# Fitting a nanobody to a cyanovirin-N domain

A site that mixes aromatic rings, acidic side chains and exposed backbone poses an awkward chemical problem. A binder has to cover the greasy patches while giving the polar groups beside them something in return for the water they lose. The site here, made mostly of strands and loops, belongs to a cyanovirin-N domain-containing protein from Diaporthales fungi.

Target sequence: MQVSSIITAITLALSGTTLATDGFLDSCSNFTLTDLNGVRGRSPILTATCKLNETTMWSELNLNNCLGWSAIDCSFIFPPSGGFTDSVTGCNNTFYGGDEHFGENFGCYGPCTDSNPDEYYDVFTLNSIIGNTDGSLSC

Starting nanobody: QWQLVESGGGLVQAGGSLRLSCTASGFTYRINIMGWYRQTAGNEREWVAFINYRGRTEYADSVKGRFTISRDNAKNTVYLQMNSLKPEDTAVYYCAAFGRGLDPTSWGQGTPVTVSS

This is the structural model for those sequences.
């Protein structure tokens, strides 16, 4: 029986440190995300309370350090190359269900070099690149 | 005025496969994001997968490795190949094509998928 699975302090202690820079929804809660809508020069700031062993820590993460935008690919890129927030507008964060789906559909409009009529909207799933490193949000 | 037309749902045994299709029409511009959500009775819709115009895909953890999203840009059509289906995949599947913001301004009627054990 490997997984008592049920949510015990022992279970939390055994999994107390995130080994990767993704999957933050597994061990963090109380999310906020500010500065949406792509205001020039402003970056969305993610805040959360994340587990560290038997306790929790509050932290924040500037999403401009996690994602870039490529006008050649007309999309977000990861790892970042110079951030995204100077390029994009209209950012939003829509998710369905509880907080375990937070950031599933983070999206913005950005430039595309091989198309002139419209900005291109792209989405990125934050849980795929943001994790909990020793109680702090990280990408 | 644009519209989304879904097809391909049905009844299948656990372990089986289905392929869903959704065609978008009536747009005057290139659609970048197409994707799928699903909904079970009494619950909010759940995101399943997205694909952008250049082919980057993203999947919900519950379907990674079993579902594959693809698209035909010339037809504005998105596909969801669903393999190794489980009873937990039973839902009404809804197509999405996104403008400003992530919420589609309308949903089609959806295509029901039932996976029997």
């Amino acid at each position: 029986m490997q997984v008592s699975s049920i949510i015990t302090a022992i279970t939390l202690a055994l999994s107390g440190t995130t080994l990767a820079t993704d999957g933050f929804l597994d061990s963090c809660s109380n999310f906020t995300l500010t500065d949406l809508n792509g205001v020039r020069g402003r970056s969305p700031i993610l805040t959360a309370t994340c587990k560290l062993n038997e306790t929790t820590m509050w932290s924040e993460l500037n999403l401009n350090n996690c994602l870039g935008w490529s006008a050649i690919d007309c999309s977000f890129i990861f790892p970042p190359s110079g951030g995204f927030t100077d390029s994009v507008t209209g950012c939003n964060n829509t998710f369905y269900g509880g907080d375990e789906h937070f950031g599933e559909n983070f999206g913005c409009y950005g430039p595309c070099t091989d198309s002139n009529p419209d900005e291109y909207y792209d989405v990125f799933t934050l849980n795929s690149i943001i994790g909990n490193t020793d109680g702090s949000l990280s990408c | 005025q644009w519209q989304l037309v879904e097809s391909g749902g049905g009844l299948v045994q656990a372990g089986g496969s289905l392929r869903l299709s959704c065609t978008a029409s009536g747009f005057t511009y290139r659609i970048n994001i197409m994707g799928w959500y699903r909904q079970t009775a009494g619950n909010e819709r759940e995101w399943v997968a997205f694909i952008n115009y250049r082919g980057r895909t993203e999947y919900a953890d519950s379907v990674k490795g079993r579902f594959t999203i693809s698209r035909d840009n010339a037809k504005n059509t998105v596909y969801l190949q669903m393999n190794s289906l489980k009873p937990e995949d039973t839902a009404v599947y809804y197509c999405a094509a996104f403008g400003r913001g992530l919420d589609p301004t309308s949903w089609g009627q959806g295509t029901p998928v039932t996976v029997s054990s």

All structures and changes in binding below come from computation, not experiment. Residues are numbered sequentially along each chain, without an antibody numbering scheme.

In the starting model, the nanobody's CDR1 loop lies along target Y120 to V123, CDR2 reaches target D114 and D122, and CDR3 meets target Y121. Each candidate makes substitutions in the incumbent, the best nanobody so far, and is judged against it.

1. What does R30I/N52G do? Prediction: the effect is strongly negative. In CDR1, R30 forms a salt bridge with target D114 and both packs against and hydrogen-bonds to target Y120, while N52 in CDR2 only grazes target S75 and D122. Both polar side chains are lost, but the candidate cannot be placed reliably, so the cause stays open.

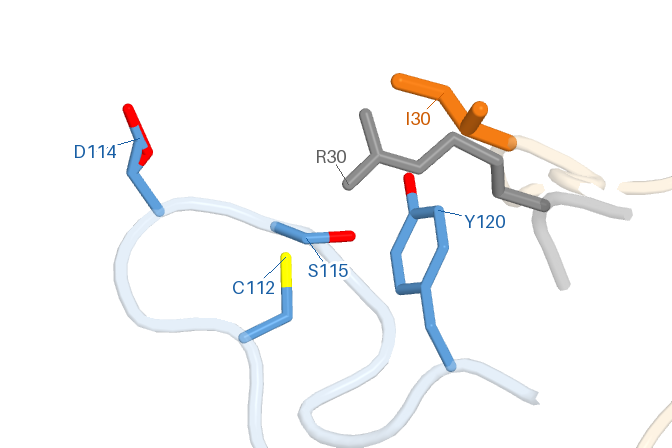
R30I near target D114 and Y120, with the old side chain gray, the new one orange and target residues blue. Throughout, dashed lines are the polar contacts of just the one model drawn; the description keeps to bonds found in a majority of the models.

2. How does N32V/F50L fare? Prediction: it is expected to be a weaker binder. N32 in CDR1 rests on target Y120 and hydrogen-bonds to the backbone of target Y121, and F50 in CDR2 covers target N105 and V123. Valine's side chain cannot hydrogen-bond and leucine offers less surface, though no dependable model shows which matters.

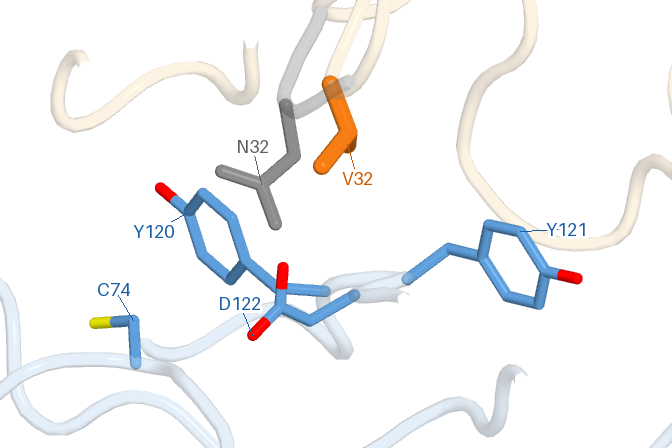
N32V beside target C74, Y120 and Y121.

3. What follows from I33V? Prediction: binding improves, and the candidate becomes the incumbent. This CDR1 position lies against target D122 and V123 with either side chain. Valine, one carbon smaller, may fit more comfortably, but the contacts do not explain the gain.

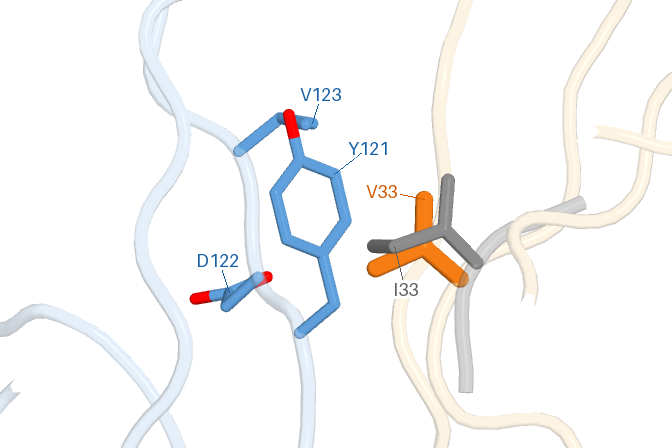
I33V against target Y121, D122 and V123.

4. What about R30M? Prediction: binding is essentially unchanged, and the incumbent stays. Methionine gives up the salt bridge to target D114 but still leans on target Y120, while binder R100 picks up target P117. The bridge seems either dispensable or offset by that new contact.

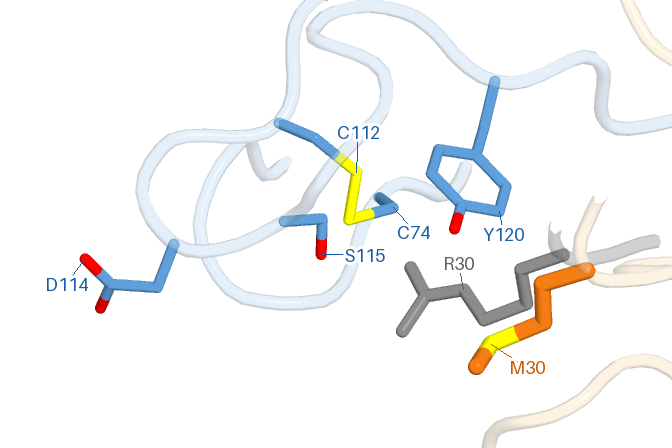
R30M near target D114, S115 and Y120.

5. Where does N32F/R56M land? Prediction: it is far inferior by the score. F32 trades hydrogen bonds to the backbone of target C74 and Y121 for packing on target Y121. In CDR2, M56 loses arginine's salt bridge to target D122, its bond to the target V123 backbone and its contact with target F124. The nanobody also shifts, parting R30 from target D114, and neither substitution can be blamed alone.

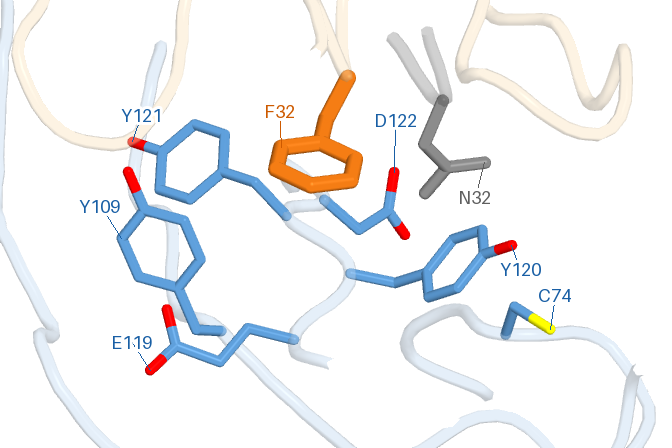
N32F among target C74, E119, Y120 and Y121.

6. What happens with R54N/R56F? Prediction: binding is severely impaired. In the incumbent, these CDR2 arginines pair with target D114 and D122 and hydrogen-bond to the backbone of target I72 and V123. The candidate has no trustworthy pose, but removing two positive charges that face acidic residues is a plausible cause.

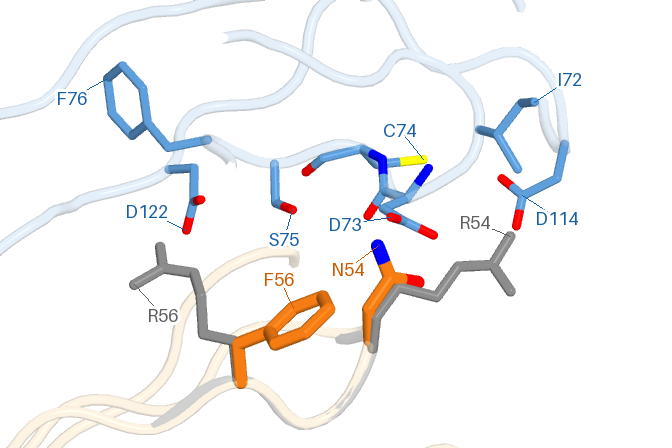
R54N/R56F laid onto the earlier design's pose, near target I72, D114 and D122.

7. How does CDR3 take G101I/L102N/T105V? Prediction: the effect is positive, and all three substitutions are carried forward. G101 made a backbone hydrogen bond to target Y109, whereas I101 packs against that residue, and binder V33 gains target Y121. Binder positions 102 and 105 make no lasting contact before or after. Hydrocarbon against an aromatic ring is a reasonable explanation, although I101 is not tested alone.

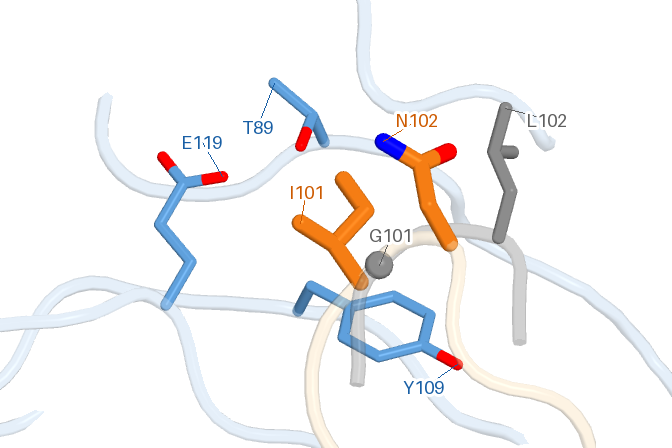
G101I and L102N with target T89, Y109 and E119.

8. What does Y29G/N32F bring? Prediction: this is expected to be a stronger binder, and it takes over as incumbent. Glycine removes a ring that only brushed target Y120. F32 gives up two hydrogen bonds to the target backbone and spreads across target E119, Y120 and Y121. Binder R30 and Y53 gain contacts with target Y120, and N52 with target D122, while F50 leaves target N105. Since N32F also appears in candidate 5, suspicion there moves toward R56M, though the backgrounds differ.

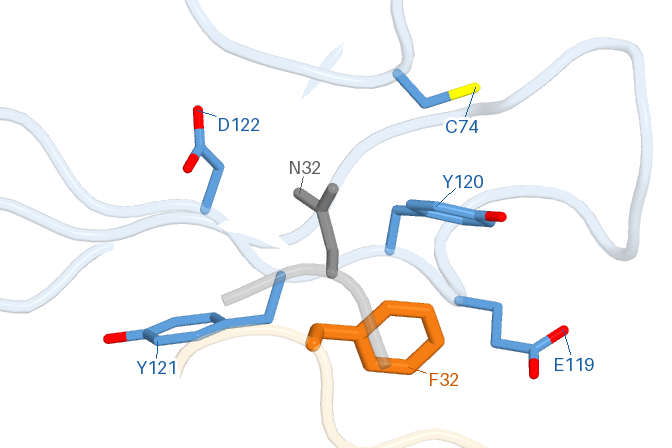
N32F beside target E119, Y120 and Y121.

9. How does F50R/Y53M/R56Q in CDR2 compare? Prediction: it is much inferior by the score. R50 adds hydrogen bonds to target E104, N105 and T125, but M53 scarcely reaches target Y120, and Q56 exchanges all of arginine's contacts for a bond to target S75. Binder E58 also loses its bonds to target T125. The new polar contacts apparently cannot repay these losses.

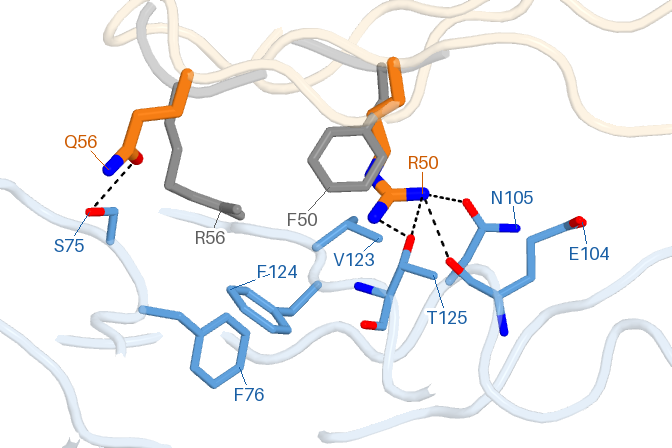
F50R and R56Q with target S75, E104, N105, V123 and T125.

10. What does F50I do alone? Prediction: it impairs binding. Both side chains touch target V123, so the contacts offer no clear reason. A flat ring may cover this patch better than a branched chain.

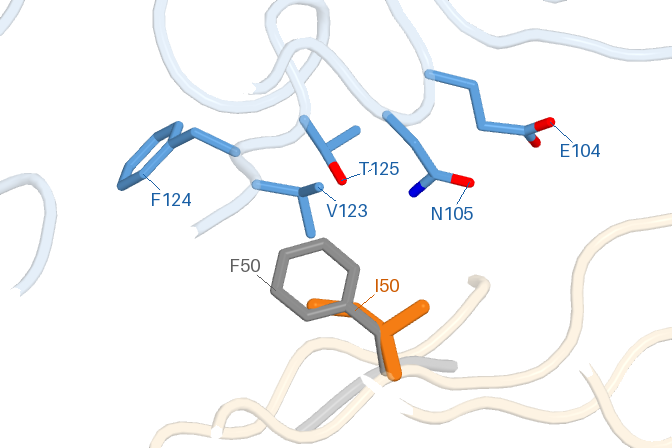
F50I near target N105 and V123.

11. What comes of R56Y/R100V? Prediction: a much weaker binder is expected. CDR3 position 100 only skims target Y109 either way. Y56, however, loses the links to target D122 and V123 and hardly meets target F124, while binder R54 and E58 lose bonds to the target backbone. Despite new contacts from binder R30 and F98, the result again suggests that position 56 needs arginine's charge and reach.

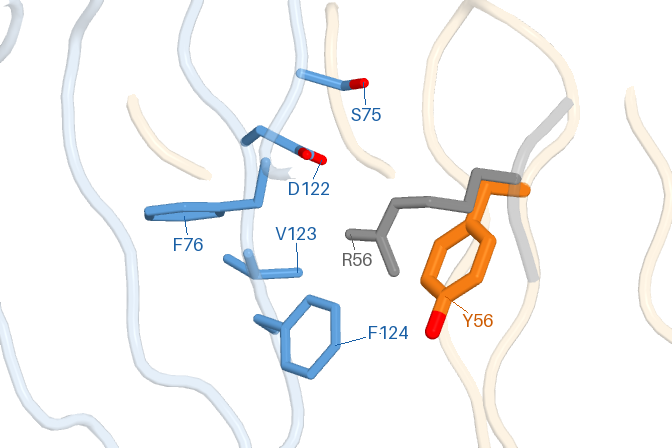
R56Y near target D122, V123 and F124.

12. How does F32V/F98L turn out? Prediction: the effect is large and negative. F32 in CDR1 and F98 in CDR3 both press on target Y121, with F98 also touching target N105. Smaller aliphatic side chains may leave that tyrosine poorly covered, but there is no reliable pose to check.

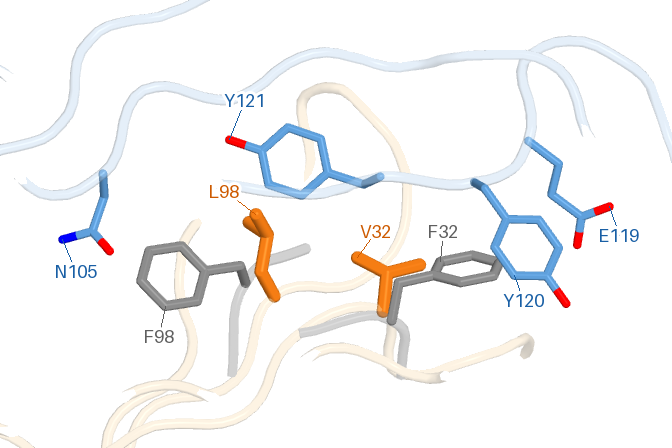
F32V/F98L laid onto the earlier design's pose, with target N105, Y120 and Y121.

13. And F32L/F50W? Prediction: binding is greatly impaired. L32 keeps target Y120 and Y121 but loses target E119, W50 still meets target V123, and binder R54 loses its bond to target I72. These modest changes hardly account for the drop, though leucine may be too small or tryptophan too bulky.

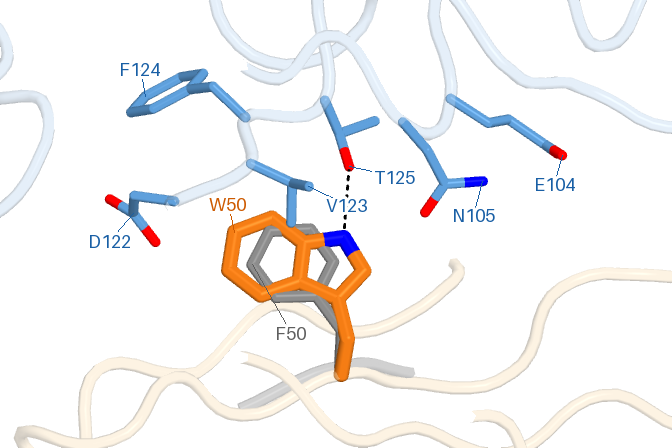
F50W beside target N105, V123 and T125.

14. What is the effect of G29F/R54G? Prediction: it is negative. F29 finds no steady partner, and G54 gives up target I72, C74 and D114. Binder Y53 gains target C74, but F32 comes away from target Y120 and Y121, so a disturbed CDR1 could matter as much as the missing arginine.

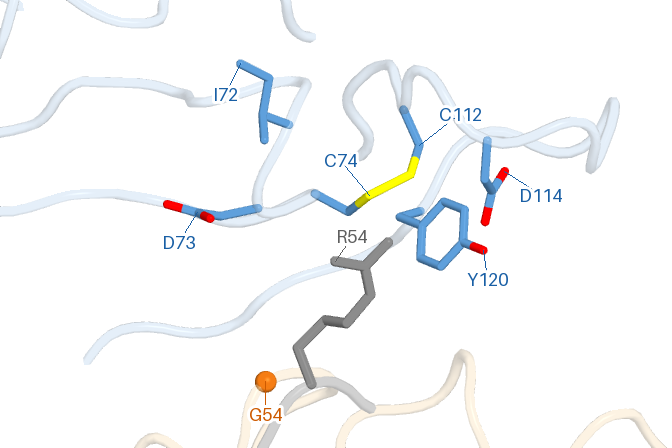
R54G near target I72, C74 and D114.

15. Where does R54G/I101E/V105I rank? Prediction: it is about level by the score, so the incumbent remains. The R54 contacts vanish again and E101 loosens from target Y109, while I105 settles against target Y96. Either that hydrophobic contact compensates, or the lost ones are worth less than they look.

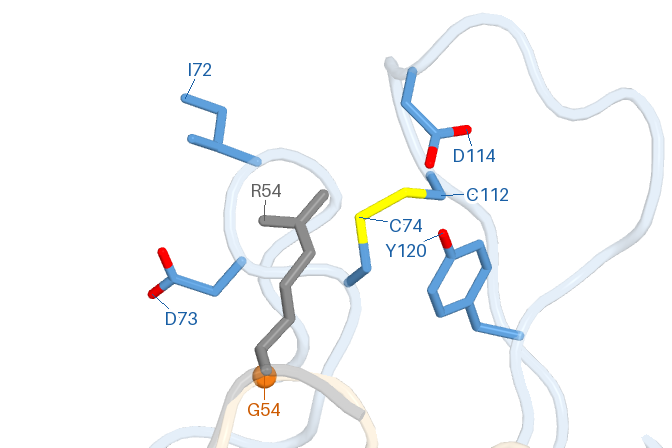
R54G with target I72, D73, C74 and D114.

16. What does E58A change? Prediction: the candidate is expected to bind more weakly. This CDR2 glutamate lies against target F124 and T125, hydrogen-bonding to both the threonine's backbone and its side chain. Alanine is probably too short and nonpolar to stand in. Binder Y37, N52 and Y53 lose contacts too.

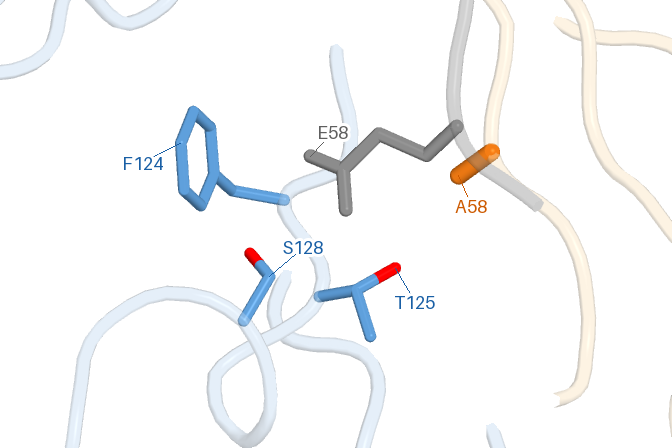
E58A beside target F124, T125 and S128.

17. How does N52Q perform? Prediction: it sharply impairs binding. N52 touches and hydrogen-bonds to target D122, whereas glutamine bonds to the backbone of target C74. Its neighbors Y53 and R54 lose their holds on target Y120 and I72. The amide is the same, so the extra methylene probably misplaces it and unsettles the loop.

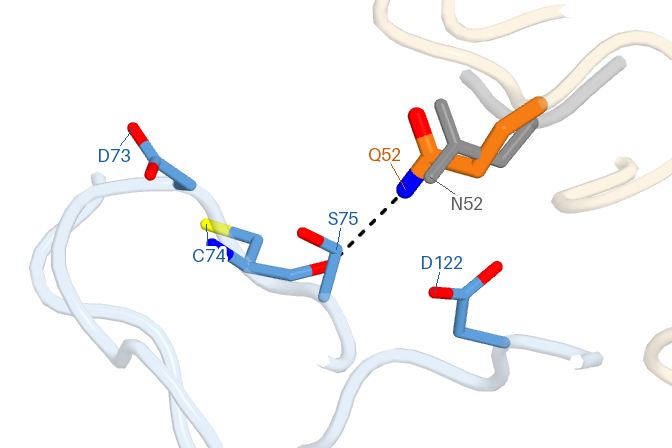
N52Q among target C74, S75 and D122.

18. What results from N52D/R54G? Prediction: it is far inferior by the score, with no dependable pose. G54 cannot make arginine's bridge to target D114, and D52 would put a negative charge where asparagine bonded to target D122. Because other R54G candidates suffer less, repulsion between the aspartates is a likely contributor.

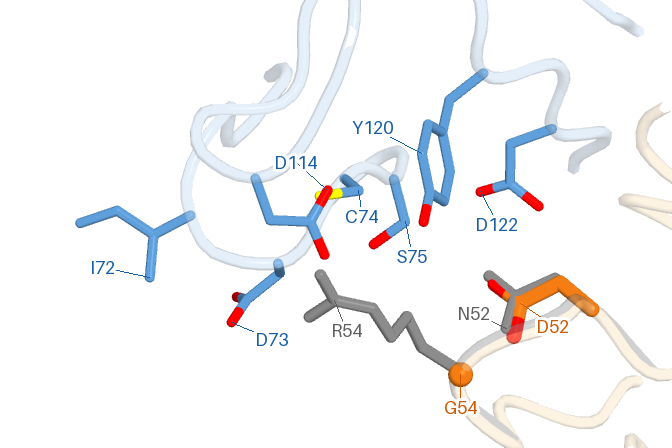
N52D/R54G laid onto the earlier design's pose, near target C74, D114 and D122.

The best design overall is candidate 8, which carries Y29G/N32F/I33V/G101I/L102N/T105V. It is predicted to bind far better than the start, and its interface is modelled with confidence.

Final nanobody: QWQLVESGGGLVQAGGSLRLSCTASGFTGRIFVMGWYRQTAGNEREWVAFINYRGRTEYADSVKGRFTISRDNAKNTVYLQMNSLKPEDTAVYYCAAFGRINDPVSWGQGTPVTVSS

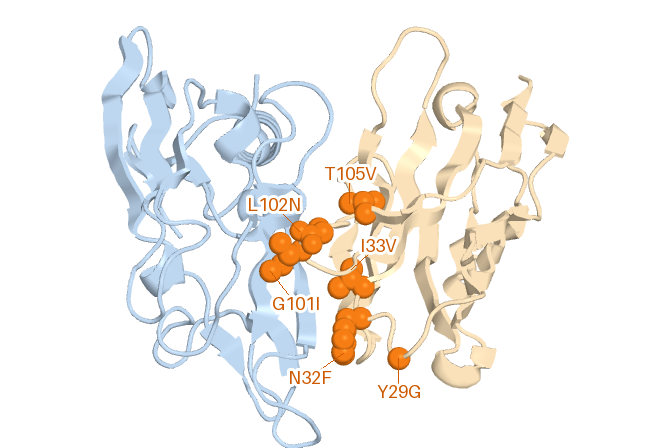
The final complex, with the target pale blue, the binder pale orange and side chains that differ from the start as orange spheres.

What does this target want from a binder? The predictions favor hydrophobic cover for its tyrosines: aromatic F32 and F98 around target Y121, a compact V33 beside them, and perhaps I101 against target Y109. Of these, only V33 is supported by a single substitution. Framework residues Y37, E44, W47 and W107 extend the modelled interface but are never varied.

Along target D122 to T125, the predictions favor closely matched CDR2 side chains. These are a short neutral amide at 52 and arginine at 56 for target D122, phenylalanine at 50 for target V123, and glutamate at 58 for target T125. The salt bridges from binder R30 and R54 to target D114 look more negotiable. The changes to avoid, as computed, are replacing R56, lengthening N52 or making it acidic, trimming E58, swapping out F50, and shrinking the rings at 32 and 98.